User: The target is the internal head protein from Straboviridae.

Target sequence: MKTFDEFLNESKDFSVEFQYRFSKYDEIEGYRAVIIGSKNENDVVDVIEAKDLKTILNSSKFKKFNISKAIVAKTEVNLNSKDIEKALKSTL

Starting nanobody, numbered sequentially along the chain: QVQLVETGGGLVQAGGSLRLSCATSGFTGDIYFEGWYRQAPGKERELVASIISGGRLDYADSVKGRFTISRDNAKNTISLEMNSLKPDDTAVYYCNIDELGGLFKTNWGQGTQVTVSS

Expert: All structures and binding changes here are computed, not measured, and reflect how a prediction model judges each variant's interface.

User: The first step is I52L, in the binder's CDR2, where isoleucine packs against the target's V44. What happens?

Expert: The edit is computed to be favorable, and this design becomes the template. Leucine reaches along the target's V44, V45, D46 and V47, while the binder's G54 gains a backbone hydrogen bond with V44. Branching farther from the backbone probably lets leucine lie better along this strand.

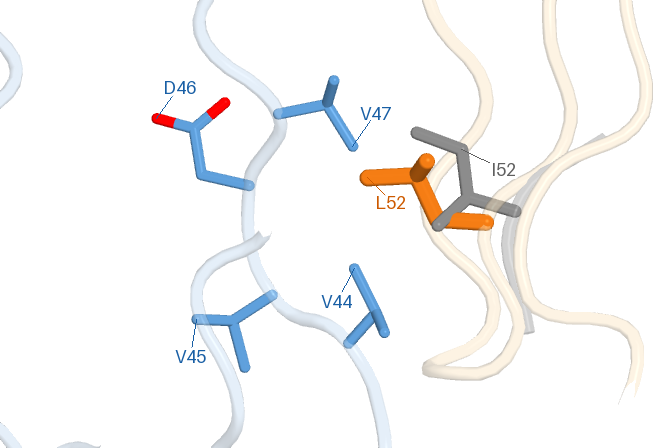
I52L beside the target's V44 to V47, with the old side chain gray, the new one orange and target residues blue. In every panel, a dashed line is a polar contact in that particular model; the text counts only contacts that most of the models share.

User: What about Y32L, in CDR1? The tyrosine hydrogen-bonds to the target's Q19 and R32 and packs against those and V34, V44 and V47.

Expert: It is computed to be strongly unfavorable, so the template stays. The model cannot place this variant reliably. Leucine has neither the broad ring nor the hydroxyl, and probably cannot serve a patch that is both greasy and polar.

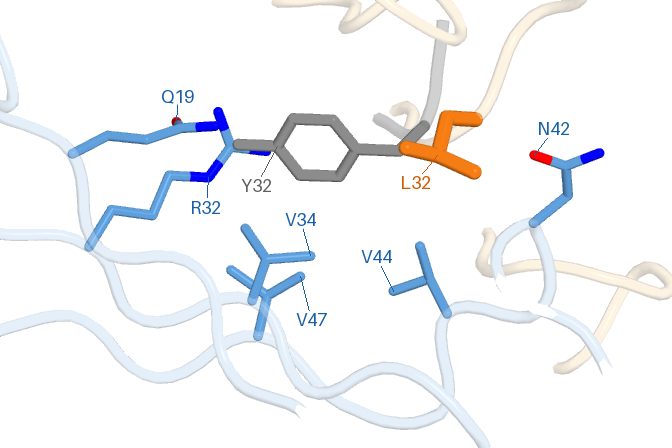
Y32L with the target's Q19, R32, V34, V44 and V47.

User: And Y32Q, replacing the same tyrosine?

Expert: This is computed to be unfavorable, though less so than leucine, and Y32 remains. Again no trustworthy pose emerges. Glutamine can form hydrogen bonds, but presumably offers the target's valines too little nonpolar surface.

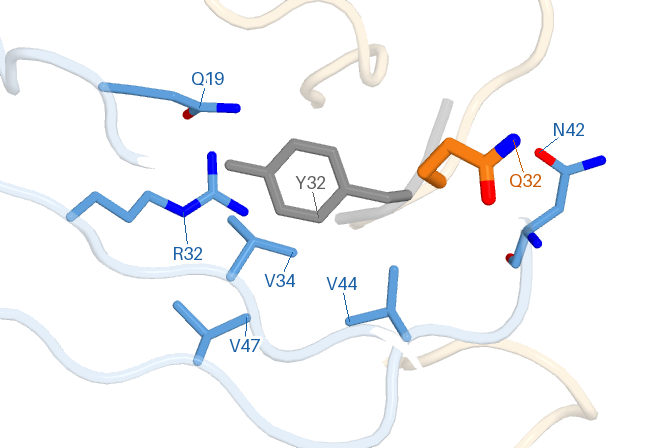
Y32Q among the target's Q19, R32, V34, V44 and V47.

User: In CDR3, L100 rests on the target's V44. How does L100R fare?

Expert: The step is computed to be favorable, and R100 joins the template. Arginine forms a salt bridge with the target's E17, packs against E17 and I36, and hydrogen-bonds to the backbone of E41. Its long stem and charged tip likely suit this spot, where an acid lies beside a nonpolar residue.

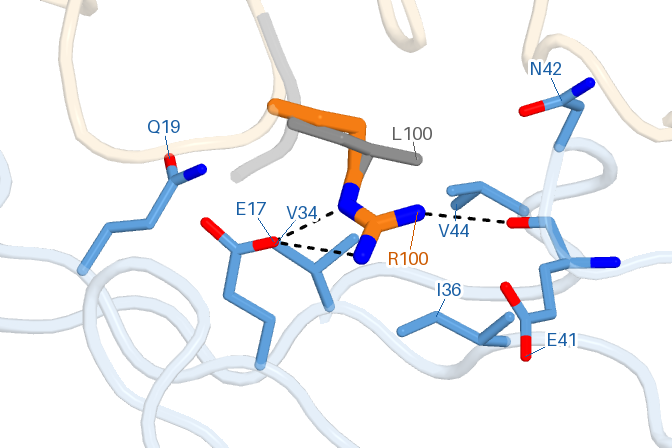
L100R with the target's E17, I36, E41 and V44.

User: Next is T106N, also in CDR3. Threonine hydrogen-bonds to the backbone of the target's F22.

Expert: That is computed to be unfavorable, and the template keeps T106. Asparagine bonds instead to the target's D26 and the backbone of K24, packing on K24 too. Elsewhere, the binder's Y32 loses packing on Q19 and V47, G54 loses its backbone bond, and D58 approaches the target's like-charged D46. These shifts may outweigh the local gains.

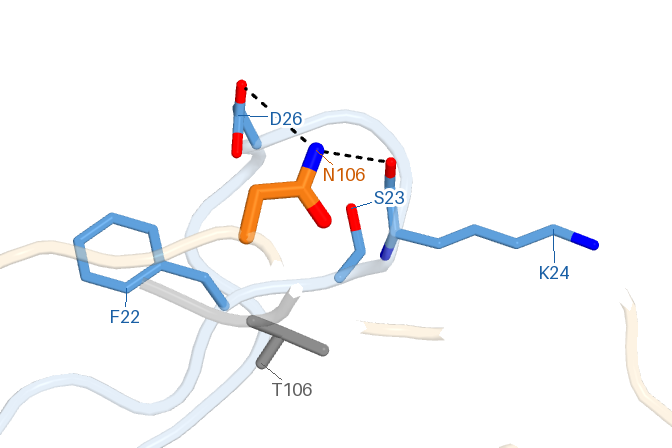
T106N beside the target's F22, S23, K24 and D26.

User: What does S53K do? This CDR2 serine hydrogen-bonds to the backbone of the target's N42 and V44.

Expert: Lysine is computed to be strongly unfavorable and is not kept. No dependable pose is found. A long, flexible side chain is probably ill suited to bonding with backbone at such close range, even with the target's acidic D43 nearby.

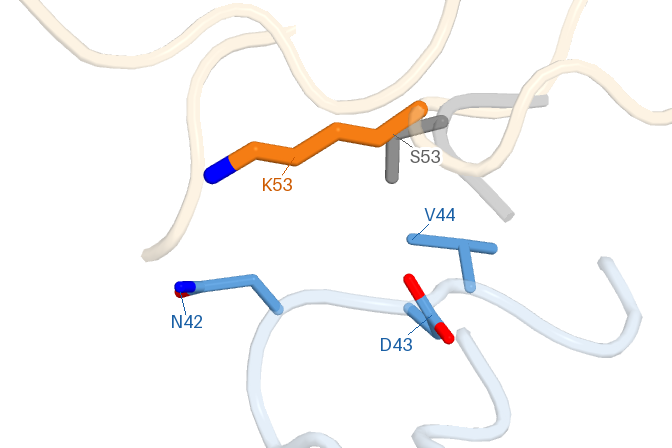
S53K with the target's N42, D43 and V44.

User: Consider G55R/D98G/R100L/F104L. G55, in CDR2, has no lasting contact. In CDR3, D98 forms a salt bridge with the target's R32, R100 engages E17, I36 and E41, and F104 packs on F22.

Expert: Together they are computed to be strongly unfavorable, so none is adopted. The binder's R55 gains a salt bridge with the target's D43, but G98 only grazes R32, L100 merely packs on E17, V34 and V44, and L104 has no stable partner. Losing the CDR3 salt bridges is a plausible cause, though the step cannot apportion blame.

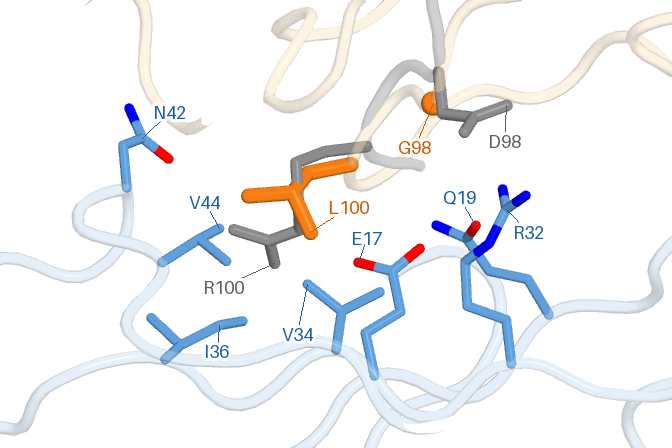
R100L and D98G with the target's E17, R32, V34, I36 and V44.

User: And D30Y/G101Y/F104Y/T106N? D30, in CDR1, brushes the target's N42. In CDR3, G101 makes a backbone hydrogen bond to E17, F104 packs on F22, and T106 bonds to the backbone of F22.

Expert: This combination is computed to be favorable and becomes the template. Y30 packs on the target's N42. Y101 keeps the backbone bond and adds packing on E17, A73 and K74, while Y104 touches F22 and T91. N106 only skims the target's loop. The added aromatic surface probably helps, but no single edit can be credited, and T106N was unfavorable alone.

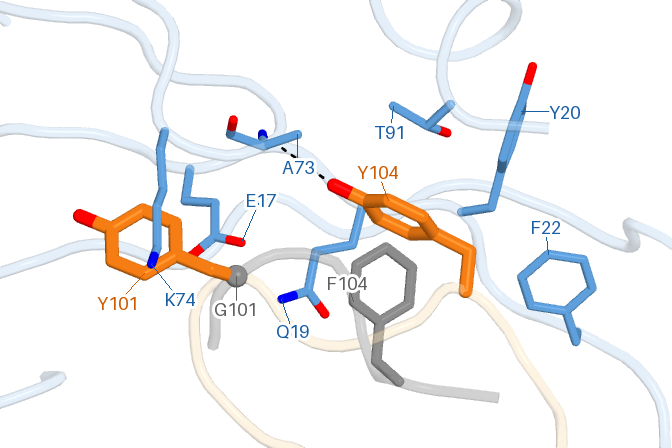
G101Y and F104Y with the target's E17, F22, A73, K74 and T91.

User: The binder's L52 now lies against the target's V44, V45 and D46. What comes of L52S?

Expert: A large unfavorable change is computed, and leucine stays. The variant has no reliable placement. Serine is small and polar, so it likely leaves bare the valines that leucine, and to a lesser extent isoleucine, covers.

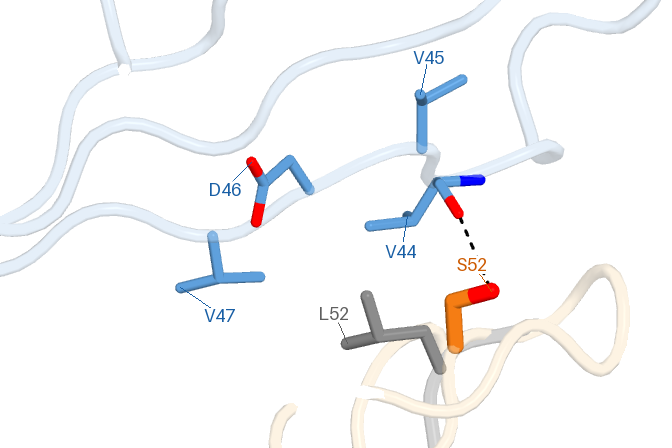
L52S beside the target's V44 to V47.

User: What about Y32R? The tyrosine still bonds to the target's Q19 and R32 and packs on the valines.

Expert: It is computed to be strongly unfavorable, leaving the template unchanged. The new arginine makes a salt bridge with the target's E17 and packs on N42 and V44, but gives up Q19, R32, V34 and V47. The binder's S53 also loses its bond to N42. A new charge pair apparently cannot replace the ring's fit.

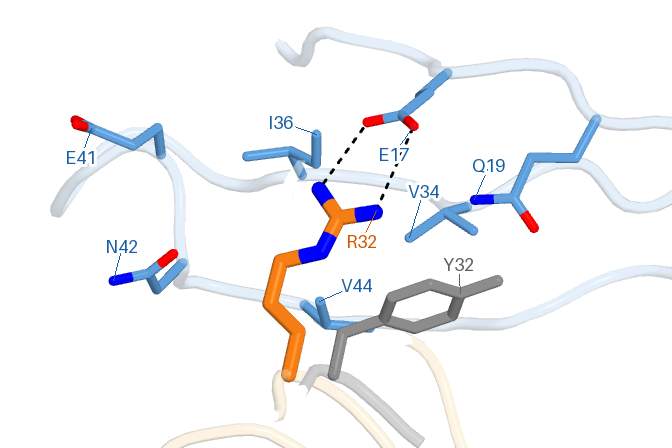
Y32R with the target's E17, Q19, V34, N42 and V44.

User: How does Y32W, a larger ring in place of that tyrosine, compare?

Expert: Tryptophan is also computed to be strongly unfavorable, so tyrosine stays. It packs on the target's E17, V34, I36 and V44 without the hydrogen bonds to Q19 and R32. The binder's E99 loses its backbone bond to Q19 as well. The extra bulk may disturb the neighboring CDR3, and being aromatic seems insufficient.

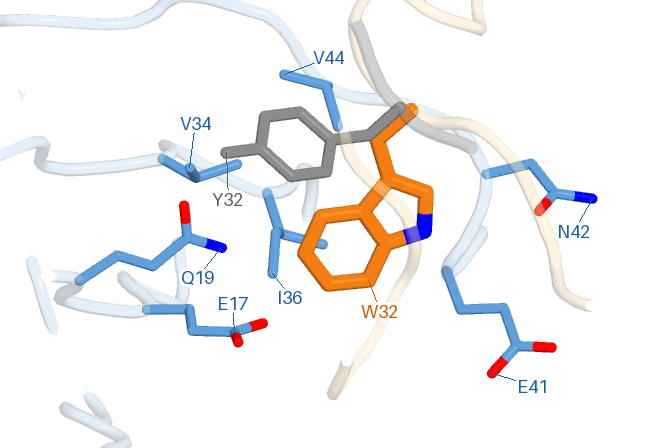
Y32W with the target's E17, Q19, V34, I36 and V44.

User: Next is F33W/E99H/Y101H/Y104V. F33, in CDR1, lightly touches the target's V47. In CDR3, the backbone of E99 bonds to Q19, Y101 contacts E17, A73 and K74, and Y104 packs on F22 and T91.

Expert: The set is computed to be strongly unfavorable and is dropped. The model finds no convincing arrangement for the complex. Shrinking both CDR3 tyrosines could remove useful packing, but any of the edits might be responsible.

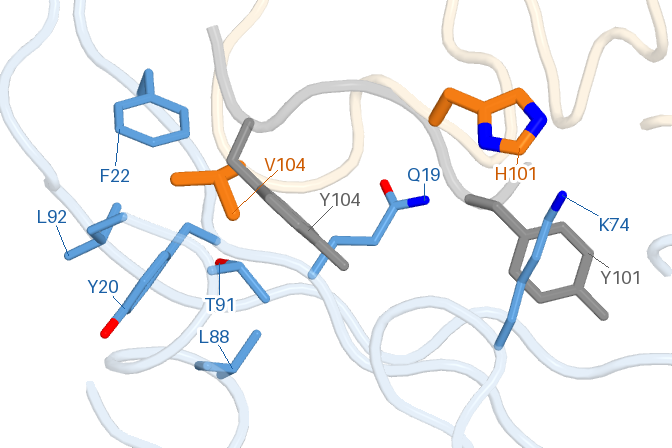
Y101H and Y104V laid onto the template's pose, with the target's Q19, F22, K74 and T91.

User: And Y32I, at the tyrosine that spans the target's Q19, R32 and valines?

Expert: This edit is computed to be unfavorable and is not carried forward. Isoleucine retains packing on the target's V34 and V44 but loses Q19, R32 and V47, so it probably does only part of tyrosine's job. The binder's framework gains salt bridges, E44 to K51 and R45 to E29, yet the design still falls short. The contacts do not explain why isoleucine costs less than leucine did.

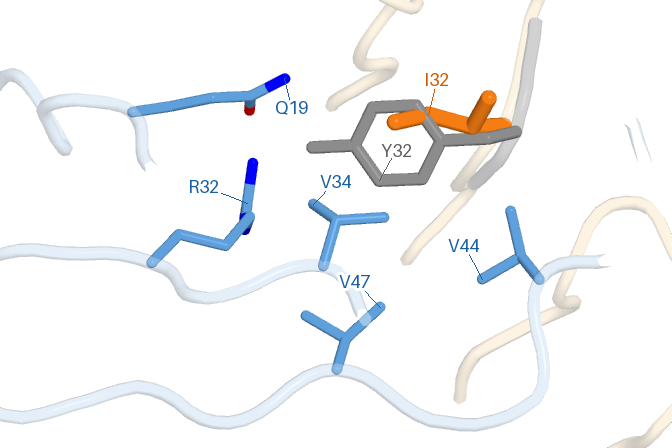
Y32I with the target's Q19, R32, V34, V44 and V47.

User: S53 still bonds to the backbone of the target's N42 and V44. What does S53I do?

Expert: The result is computed to be strongly unfavorable, and the template keeps serine. No credible pose is predicted. Isoleucine's side chain cannot hydrogen-bond, and its branch may crowd the target's backbone.

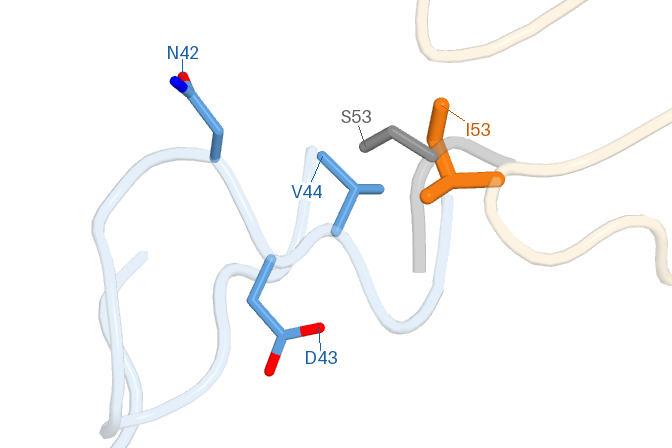
S53I with the target's N42, D43 and V44.

User: What about Y104F, where the tyrosine packs on the target's F22 and T91?

Expert: It is computed to be about neutral, so Y104 stays. Phenylalanine keeps the contact with F22 and loses T91. The hydroxyl seems dispensable, which suggests that F104Y contributed little to the earlier combined gain.

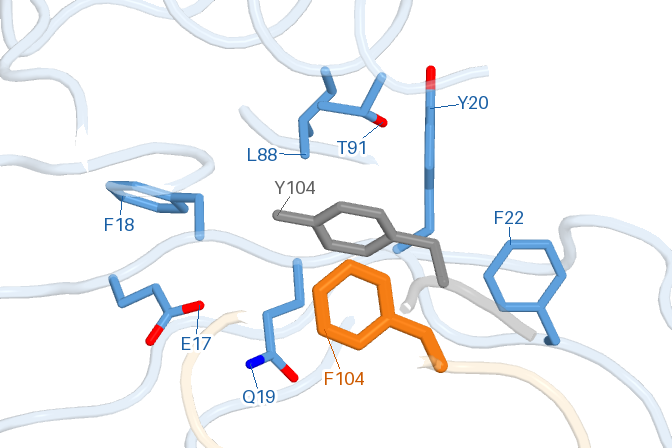
Y104F with the target's F22 and T91.

User: And S53N, replacing the serine that bonds to the backbone of the target's N42 and V44?

Expert: Asparagine is computed to be favorable and enters the template. It keeps both bonds and adds packing on V44. In the binder's framework, E44 and R45 form salt bridges with the target's K51 and E29, R45 moves away from the like-charged K24, and Y94 bonds to K24. The binder's G54 loses its backbone bond, and L52 its contact with D46. A short polar side chain likely fits where lysine and isoleucine do not, though the framework changes may share in the gain.

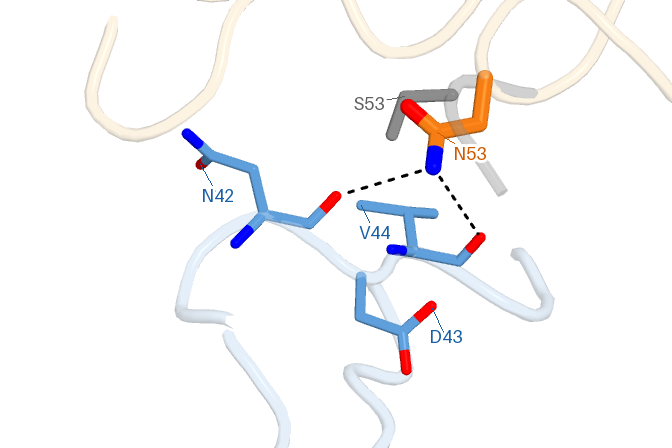
S53N with the target's N42, D43 and V44.

User: How does Y101R fare? The tyrosine bonds through its backbone to the target's E17 and packs on E17, A73 and K74.

Expert: It is computed to be strongly unfavorable, and Y101 is retained. Arginine holds no consistent contact despite the nearby acid, and the binder's Y32 loses packing on the target's Q19, R32 and V47. Since glycine kept the backbone bond here, losing the ring is probably not the whole story. Repulsion from the target's K74 may also unsettle the loop.

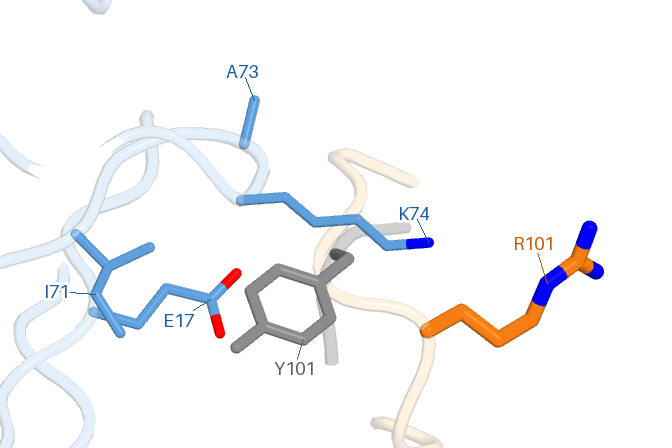
Y101R with the target's E17, I71, A73 and K74.

User: Which design is best overall?

Expert: The template carrying D30Y/I52L/S53N/L100R/G101Y/F104Y/T106N is computed to be far more favorable than the start, with a confidently predicted interface.

Its sequence: QVQLVETGGGLVQAGGSLRLSCATSGFTGYIYFEGWYRQAPGKERELVASILNGGRLDYADSVKGRFTISRDNAKNTISLEMNSLKPDDTAVYYCNIDERYGLYKNNWGQGTQVTVSS

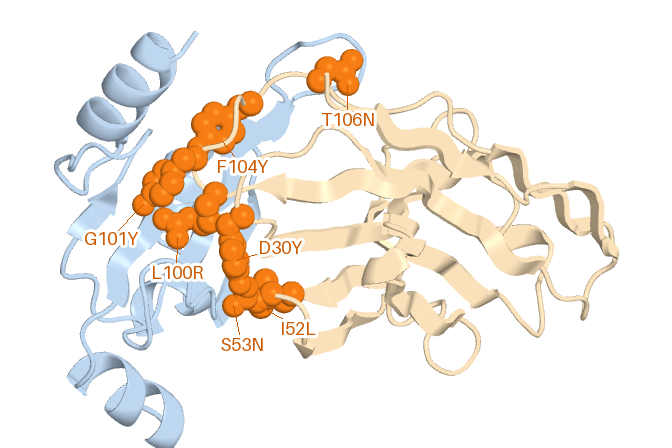
The final complex, with the target pale blue, the binder pale orange and side chains that differ from the start as orange spheres.

User: What does this target want from a binder?

Expert: The predictions favor tyrosine at binder position 32, packing on the target's V34, V44 and V47 while bonding to Q19 and R32. Every replacement tried is computed to be unfavorable. In CDR2, they favor leucine at 52 against the target's V44 and V45, and a short hydrogen-bonding side chain at 53, preferably asparagine, facing the backbone of N42 and V44.

In CDR3, they favor arginine at 100 beside the target's E17 and I36. Tyrosine at 101 fits against E17, A73 and K74, though it was only introduced alongside other edits, and either aromatic tried at 104 serves. The modelled interface also pairs the binder's D98 with the target's R21 and R32, R56 with D46, E44 with K51 and R45 with E29, but none of these is tested alone.

The predictions argue against serine at 52, lysine or isoleucine at 53, and arginine at 101. They also discourage trading established packing and hydrogen bonds for a new salt bridge, as Y32R does.